Researcher: The target is a GIY-YIG nuclease family protein from Alphaproteobacteria.

Target sequence: MVRTFHVYILTSVNRNVMYVGVTNNLENRLAEHRSGKGSAFTRRYQVHTLVHAEEYQYIEDAIAREKEIKGWRRSKKDALIEVTNPSWADLFETMVVIDPSLRSG

Starting minibinder: EESFLEIAKKNPNSQIKVMHFAYKALKDGKISKEDFLEVVAFYKKRHPVTTKKLYEKIKAKLPILQ

Here is the predicted structure of the unmutated complex.
């Protein structure tokens, strides 16, 4: 069975808060971030917009990439996002069949 | 100017991001079904399981792919 690891970047709606992470189950990890199971601060700033993701076969490569990205200046992180996502759109919507009740909610 | 296949080749590990925008372009009529499927095929060779999963979700949203 092929294992997959993602390096991902989340932002708040206003882009001021940025989180870089690694996971072996991106959908579950994103659901945790989006469920509001955090401090009132994380809910207020909605640090759950998926603006960038990279896929790796080996955990070591994913960890190395995460460490590399975390060490960059903010402008370099912004540039990485903006290569193909200049509007900072939420990539999560393509990953799921979105439940209409959640959108109306 | 730059095709989504060219972008995909430069970003071989960013299939979620590139397929997201290729899907949006297909939905908006900016690229053909064939152009979109070339991107899917490129990523399927590299990340077959996650690409198939994402493609099936896109297909569920977009009748032209049915």
């Amino acid at each position: 069975m092929v294992r997959t690891f993602h390096v991902y970047i989340l932002t708040s709606v206003n882009r001021n808060v940025m989180y870089v992470g690694v996971t072996n189950n991106l959908e579950n990890r994103l659901a945790e971030h989006r469920s509001g199971k955090g401090s009132a601060f994380t809910r207020r700033y909605q640090v759950h917009t998926l603006v960038h993701a990279e896929e790796y076969q080996y955990i070591e490569d994913a960890i190395a990439r995460e460490k590399e990205i975390k060490g960059w200046r903010r402008s370099k992180k912004d540039a990485l996002i903006e290569v193909t996502n200049p509007s900072w759109a939420d990539l999560f919507e393509t990953m799921v069949v979105i439940d209409p009740s959640l959108r109306s909610g | 100017e730059e095709s989504f296949l060219e972008i995909a080749k430069k970003n071989p590990n960013s299939q979620i991001k590139v397929m997201h925008f290729a899907y949006k372009a297909l939905k908006d009529g900016k690229i053909s079904k064939e152009d979109f499927l070339e991107v899917v095929a490129f990523y399927k060779k590299r990340h077959p399981v996650t690409t198939k999963k994402l493609y099936e979700k896109i297909k569920a949203k977009l009748p032209i792919l049915q």

Modeller: Every structure and effect on binding here comes from computation, not experiment.

Researcher: The starting binder is our template. Its Lys24, in helix 2, forms a salt bridge with target Glu93. Is Lys24 to Asp predicted to be enhancing, neutral or detrimental?

Modeller: Neutral, so the template stays. Asp24 finds no lasting partner and the binder sits differently, which suggests the bridge is dispensable.

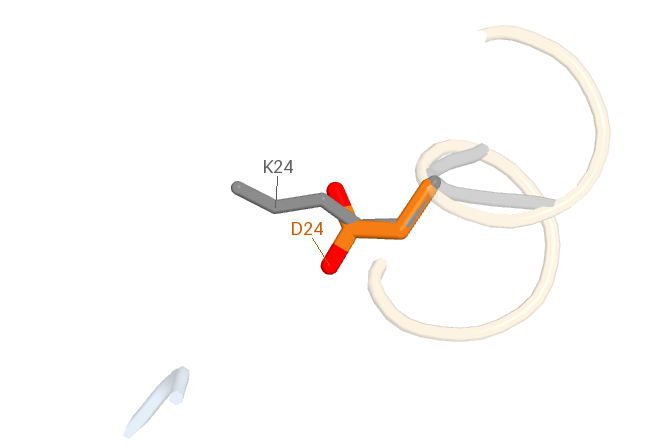
Lys24 to Asp, with the old binder overlaid on the new pose, old side chain gray and new orange; target residues, blue in close-ups, are too distant to appear. These views use one predicted model apiece and draw its polar contacts as dashes; the text follows the consensus of the predictions, so the two can differ.

Researcher: The binder's loop residue Asn11 grazes target Val83 and Thr84. Is predicted binding gained or reduced with Asn11 to His?

Modeller: Gained, and this mutant becomes the template. His11 rests against Val83, probably because a ring offers that nonpolar side chain more surface.

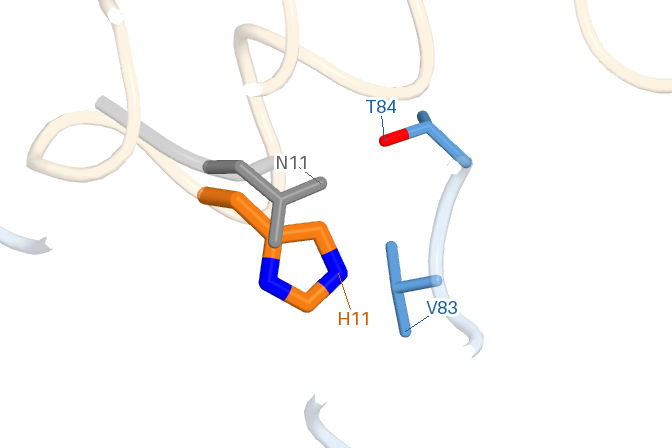
Asn11 to His, beside target Val83 and Thr84.

Researcher: Ile16, in helix 2, touches target Met95. If the template acquires Ile16 to Val, which way would modelled binding move?

Modeller: Sharply downward. Val16 still meets Met95, so the contacts don't explain the drop. The shorter side chain may leave the space underfilled.

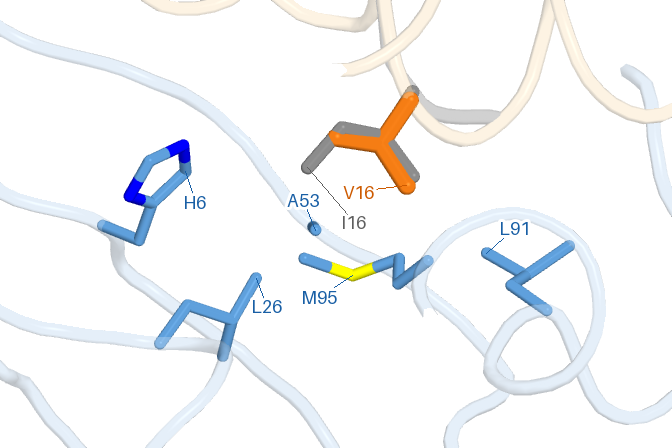
Ile16 to Val, with target His6, Leu26, Ala53, Leu91 and Met95.

Researcher: The binder's loop residue Asn13 lies against target Glu55 and Tyr56, hydrogen-bonding backbone to backbone with Glu55. Would Asn13 to Gly disrupt predicted binding?

Modeller: Yes, severely, and no reliable placement of the binder emerges. Glycine could make the same backbone bond, so the asparagine side chain may support the loop's shape or fit.

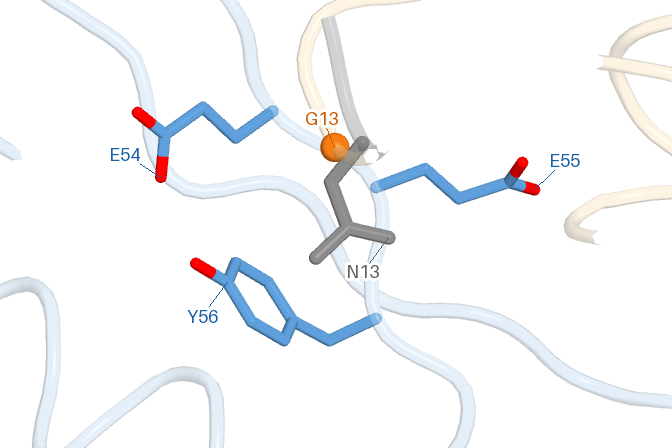
Asn13 to Gly, near target Glu54, Glu55 and Tyr56.

Researcher: Lys57, in helix 4, pairs with target Glu27. Would the Lys57 to Arg mutant be expected to lose grip?

Modeller: No, its predicted grip tightens, making it the template. Arg57 keeps the salt bridge, leans on target Met95 and hydrogen-bonds to its backbone. The broader charged group plausibly serves both partners.

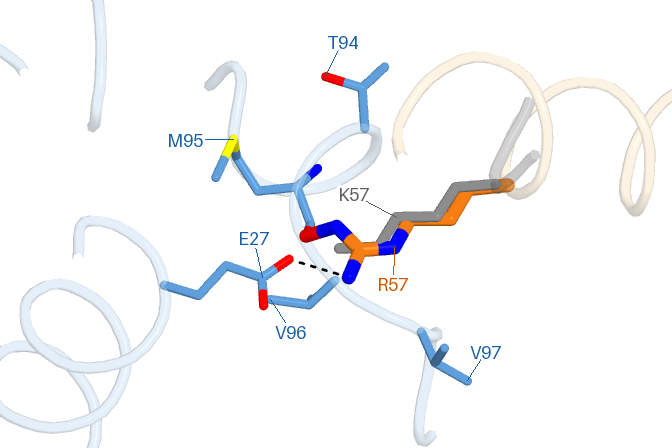
Lys57 to Arg, with target Glu27, Met95 and neighbors.

Researcher: Phe21, in helix 2, covers target Thr84, Asn85, Ala89 and Leu91. Should Phe21 to Trp count as a predicted gain of binding?

Modeller: No, as a large loss. Trp21 meets target Thr84 and Pro86, while the binder's Lys17 trades a hydrogen bond to the backbone of target Val83 for one to Thr84. The bigger ring may crowd this patch.

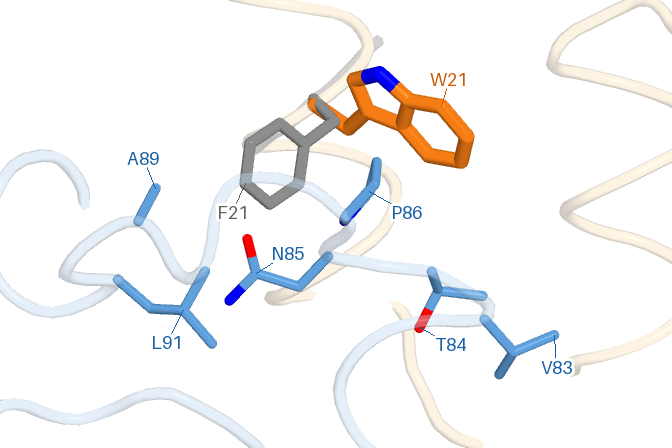
Phe21 to Trp, with target Thr84, Pro86, Leu91 and neighbors.

Researcher: His47, in a binder loop, rests against target Glu55. How would you classify the predicted effect of His47 to Met?

Modeller: Strongly detrimental, leaving the binder's position uncertain. A flexible, nonpolar chain is probably a poor replacement for a polar ring beside an acid.

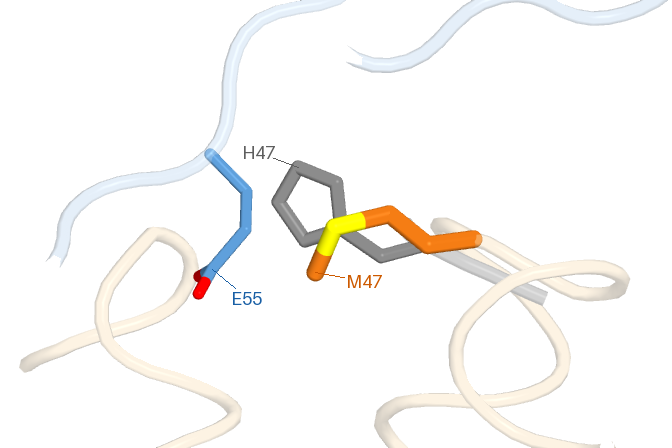
His47 to Met, beside target Glu55.

Researcher: Lys17, in helix 2, touches target His52, Asn85 and Leu91, and hydrogen-bonds to His52 and the backbones of Leu80, Ile81 and Val83. Does Lys17 to Ala raise or lower computed binding?

Modeller: It raises it, and this mutant becomes the template. Ala17 nestles against target Thr84 and Leu91, and the binder's His11 and Val18 now reach Thr84 too. Burying lysine's charge may have cost more than its hydrogen bonds repaid.

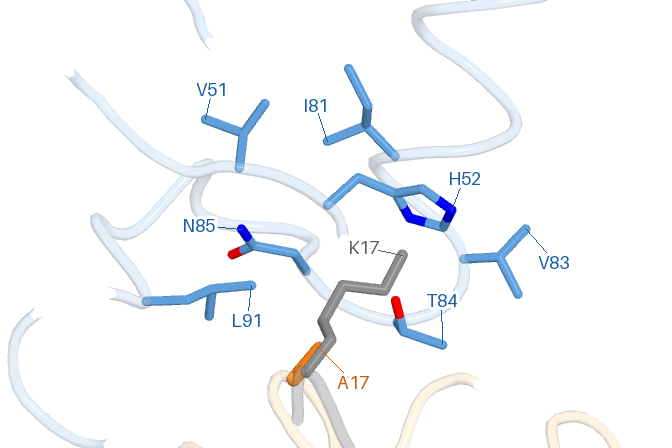
Lys17 to Ala, with target His52, Thr84, Leu91 and neighbors.

Researcher: Ile16 now contacts target Leu91 and Met95. Where would Ile16 to Lys send predicted binding?

Modeller: Probably nowhere, so isoleucine stays. Lys16 lies along target His6, Ala53 and Met95. Its long hydrocarbon stem may supply bulk that valine lacked.

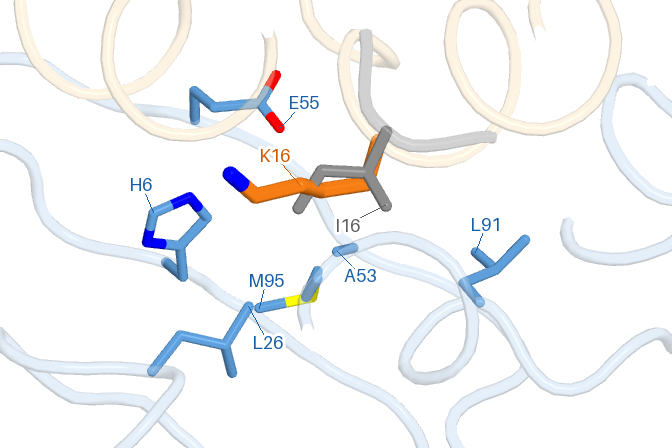
Ile16 to Lys, with target His6, Ala53, Leu91, Met95 and neighbors.

Researcher: In this template, Arg57 lies against target Val96 and Val97. Is Arg57 to Phe expected to disrupt binding?

Modeller: Yes, predicted binding weakens. Phe57 touches target Thr94, Met95 and Val96, but the binder's Lys61 loses its hydrogen bond to the backbone of target Glu93. The site seems to prefer a flexible, positive side chain.

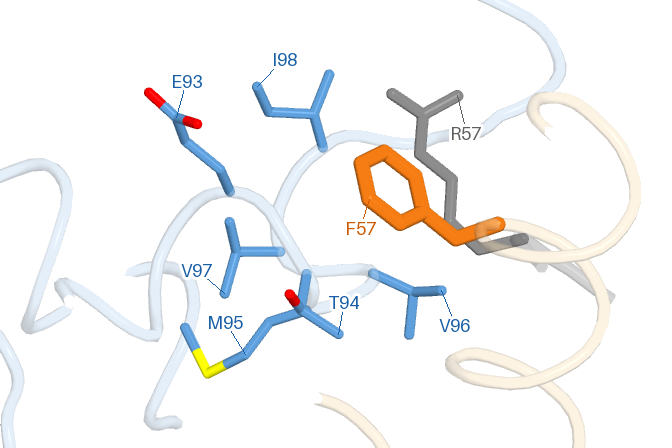
Arg57 to Phe, with the target stretch from Glu93 to Ile98.

Researcher: Phe21 now sits against target Asn85 and Pro86. Would Phe21 to Trp loosen the modelled grip in this template?

Modeller: No, it tightens it, and the mutant becomes the template. Trp21 again meets target Thr84 and Pro86. Only Lys17 to Ala separates this from the earlier tryptophan mutant, so removing the lysine, a helical turn away, probably lets the larger ring settle.

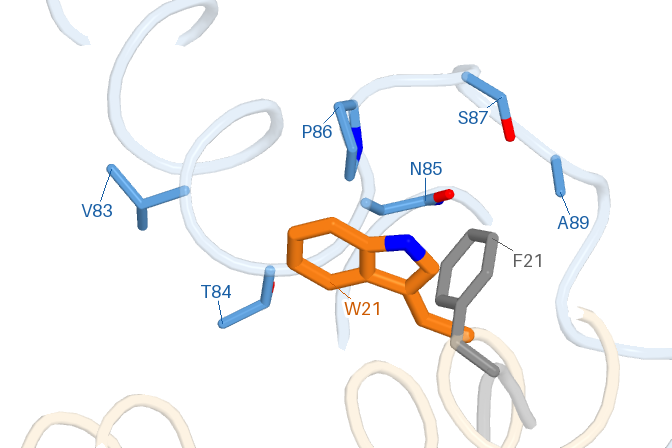
Phe21 to Trp, with target Thr84, Asn85, Pro86 and neighbors.

Researcher: Asn13 touches target Glu54 and Glu55, retaining its backbone bond to Glu55. Is Asn13 to Leu a predicted gain-of-binding substitution?

Modeller: No, it loses heavily and yields no dependable pose. With glycine also unfavorable, this loop seems to need asparagine's polarity or backbone preferences, beyond mere bulk.

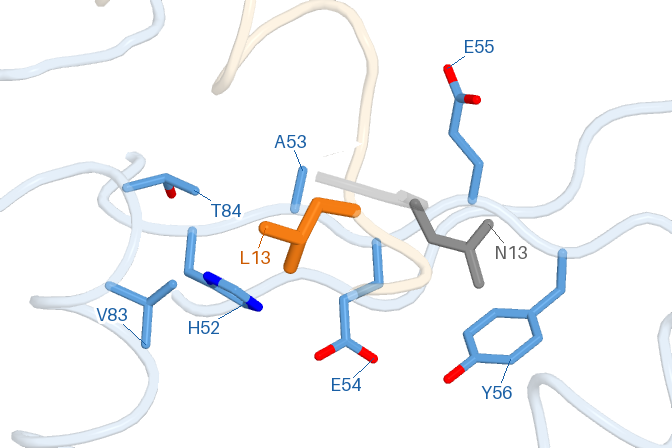
Asn13 to Leu, with target Glu54, Glu55 and neighbors.

Researcher: Lys24 still pairs with target Glu93. Is Lys24 to Asn enhancing, neutral or detrimental in the prediction?

Modeller: Neutral, and lysine stays. Asn24 makes no persistent contact, while the binder's His20 regains a hydrogen bond to target Thr94. Again the salt bridge appears to add little.

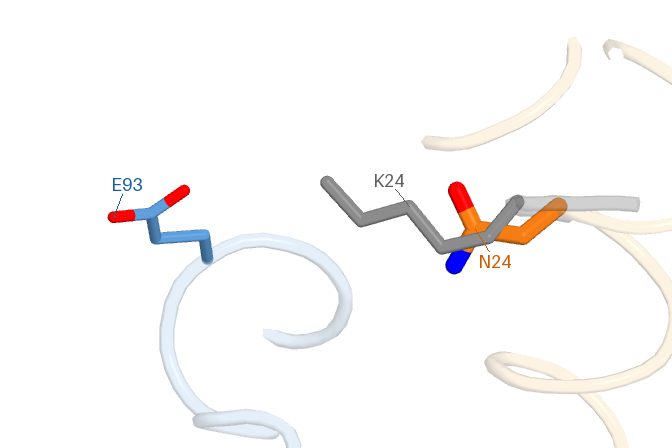
Lys24 to Asn, near target Glu93.

Researcher: The binder's loop residue Ser14 skims target His52, Ala53, Glu54 and Thr84. Is expected binding gained or reduced with Ser14 to Asn?

Modeller: Neither, so serine remains. Asn14 reaches Thr84, but the binder's Asn13 slips off Glu54, perhaps an even trade.

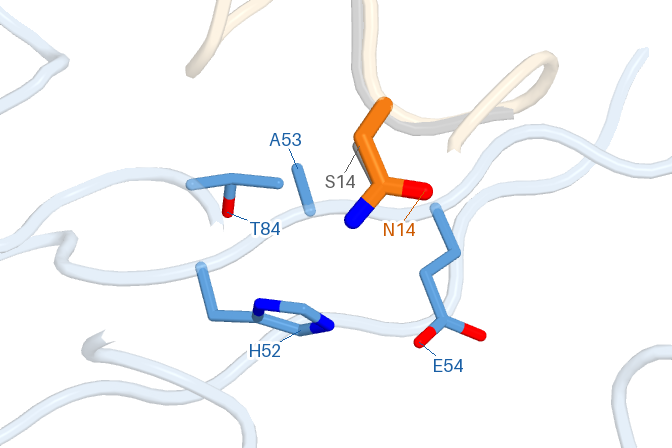
Ser14 to Asn, with target His52, Ala53, Glu54 and Thr84.

Researcher: His47 still rests on target Glu55. Suppose the template acquires His47 to Pro: which way does predicted binding go?

Modeller: Far downward. Pro47 holds no contact, the binder shifts, and its Asn13 and Gln15 engage Glu55 differently. Like methionine, proline lacks the polar ring, and it may also distort the loop.

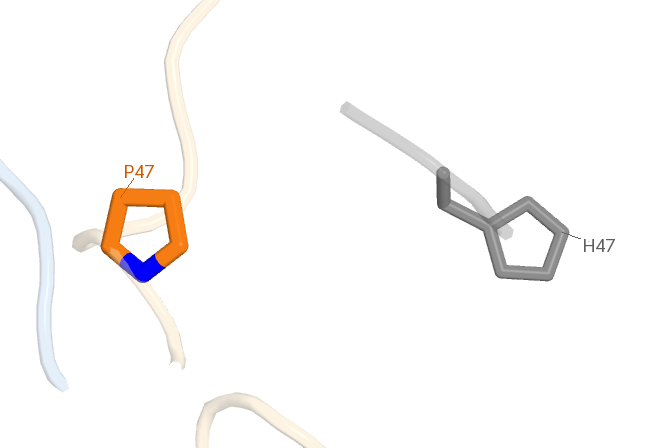
His47 to Pro, with the old binder overlaid on the new pose and no target residue near enough to show.

Researcher: Arg57 now pairs with target Glu27, bonds to the backbone of Met95 and lies along Met95, Val96 and Val97. Would reverting Arg57 to Lys disrupt modelled binding?

Modeller: No, it looks undisturbed, and arginine stays. Lys57 only brushes target Thr94 and Val96, so the contacts don't explain the tie. Arginine's earlier advantage apparently depends on the rest of the binder.

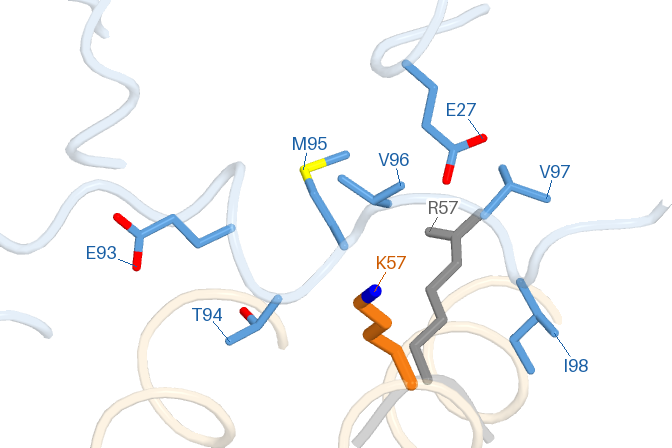
Arg57 to Lys, with target Glu27 and the stretch from Glu93 to Ile98.

Researcher: Thr50, in helix 4, hydrogen-bonds to target Glu55. Would the Thr50 to Tyr mutant be predicted to lose grip?

Modeller: No, its grip stays about the same, and threonine is kept. Tyr50 reaches target His6 and Glu27, hydrogen-bonding to Glu27. One acidic partner seems to replace another.

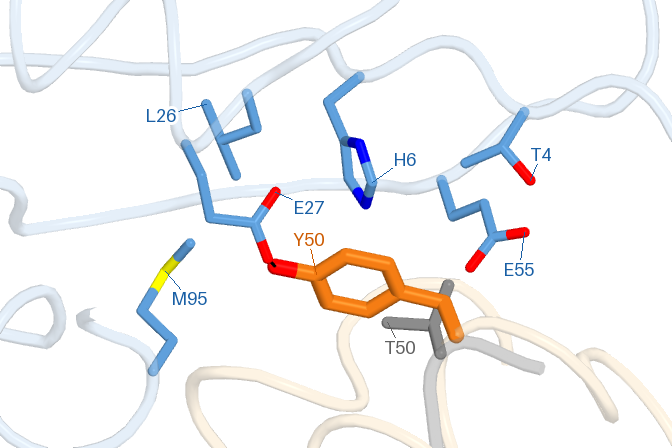
Thr50 to Tyr, with target His6, Glu27, Glu55 and neighbors.

Researcher: Tyr23, in helix 2, leans on target Thr94. Should Tyr23 to His be considered a computed gain?

Modeller: No, it is neutral, and the template stands. His23 hardly reaches Thr94 and the binder's Lys24 loses its salt bridge, but its His20 bonds to Thr94, possibly compensating.

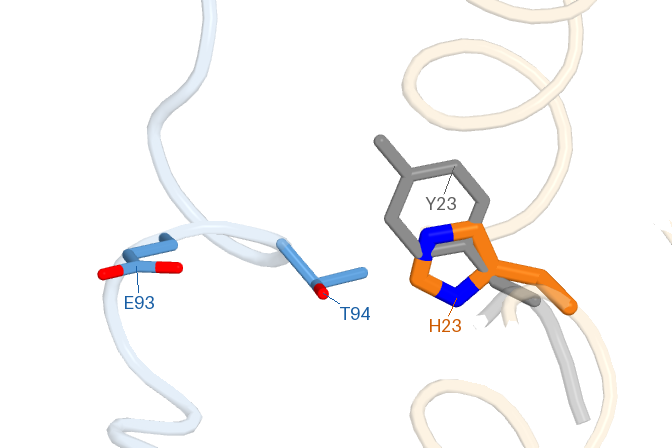
Tyr23 to His, near target Glu93 and Thr94.

Researcher: Gln15, in helix 2, hydrogen-bonds to target Glu55. How would you classify the predicted effect of Gln15 to Val?

Modeller: Neutral, so glutamine stays. Val15 only grazes Glu55, but the binder's His47 now hydrogen-bonds to that acid and may cover the loss.

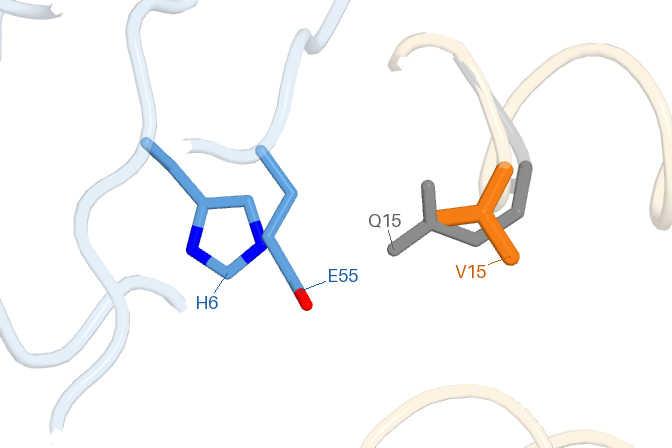
Gln15 to Val, near target His6 and Glu55.

Researcher: Which design is best overall?

Modeller: The template carrying Asn11 to His, Lys17 to Ala, Phe21 to Trp and Lys57 to Arg. It is predicted to bind far better than the start, with a confidently modelled interface.

Its sequence is: EESFLEIAKKHPNSQIAVMHWAYKALKDGKISKEDFLEVVAFYKKRHPVTTKKLYERIKAKLPILQ

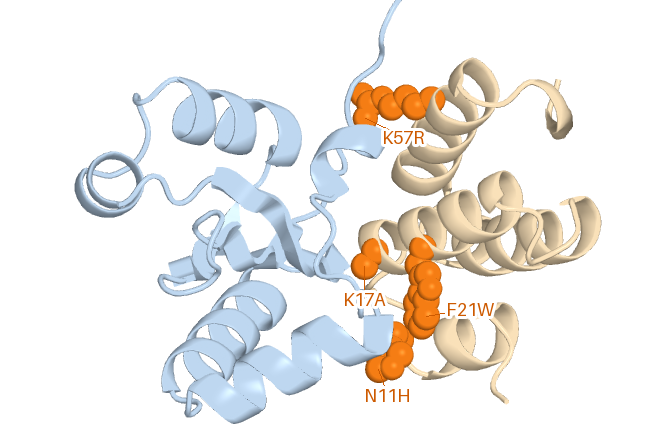
The final complex, with the target pale blue, the binder pale orange and side chains that differ from the start as orange spheres.

Researcher: What does this target want from a binder?

Modeller: The predictions favor close, uncharged packing over the target's Val83, Thr84, Pro86 and Leu91. On the binder, that means a ring at His11, a small side chain at Ala17 and, once that alanine is present, a large aromatic at Trp21. Binder position 16 needs enough bulk to fill the space by target Ala53 and Met95, which isoleucine or lysine seems to provide.

Around target Glu55, they favor keeping the binder's Asn13, with its backbone hydrogen bond, and the polar ring of His47. Binder position 57 suits a long, positive side chain near target Glu27 and Met95, with arginine ahead of lysine in only one setting. The binder's His20, Leu54 and Ile58 also cover target Thr94, though none was varied.

Binder positions 14, 15, 23, 24 and 50 tolerate the substitutions tried, even where a hydrogen bond or salt bridge is lost. The predictions argue against valine at 16, glycine or leucine at 13, methionine or proline at 47, phenylalanine at 57, and tryptophan at 21 while lysine occupies 17.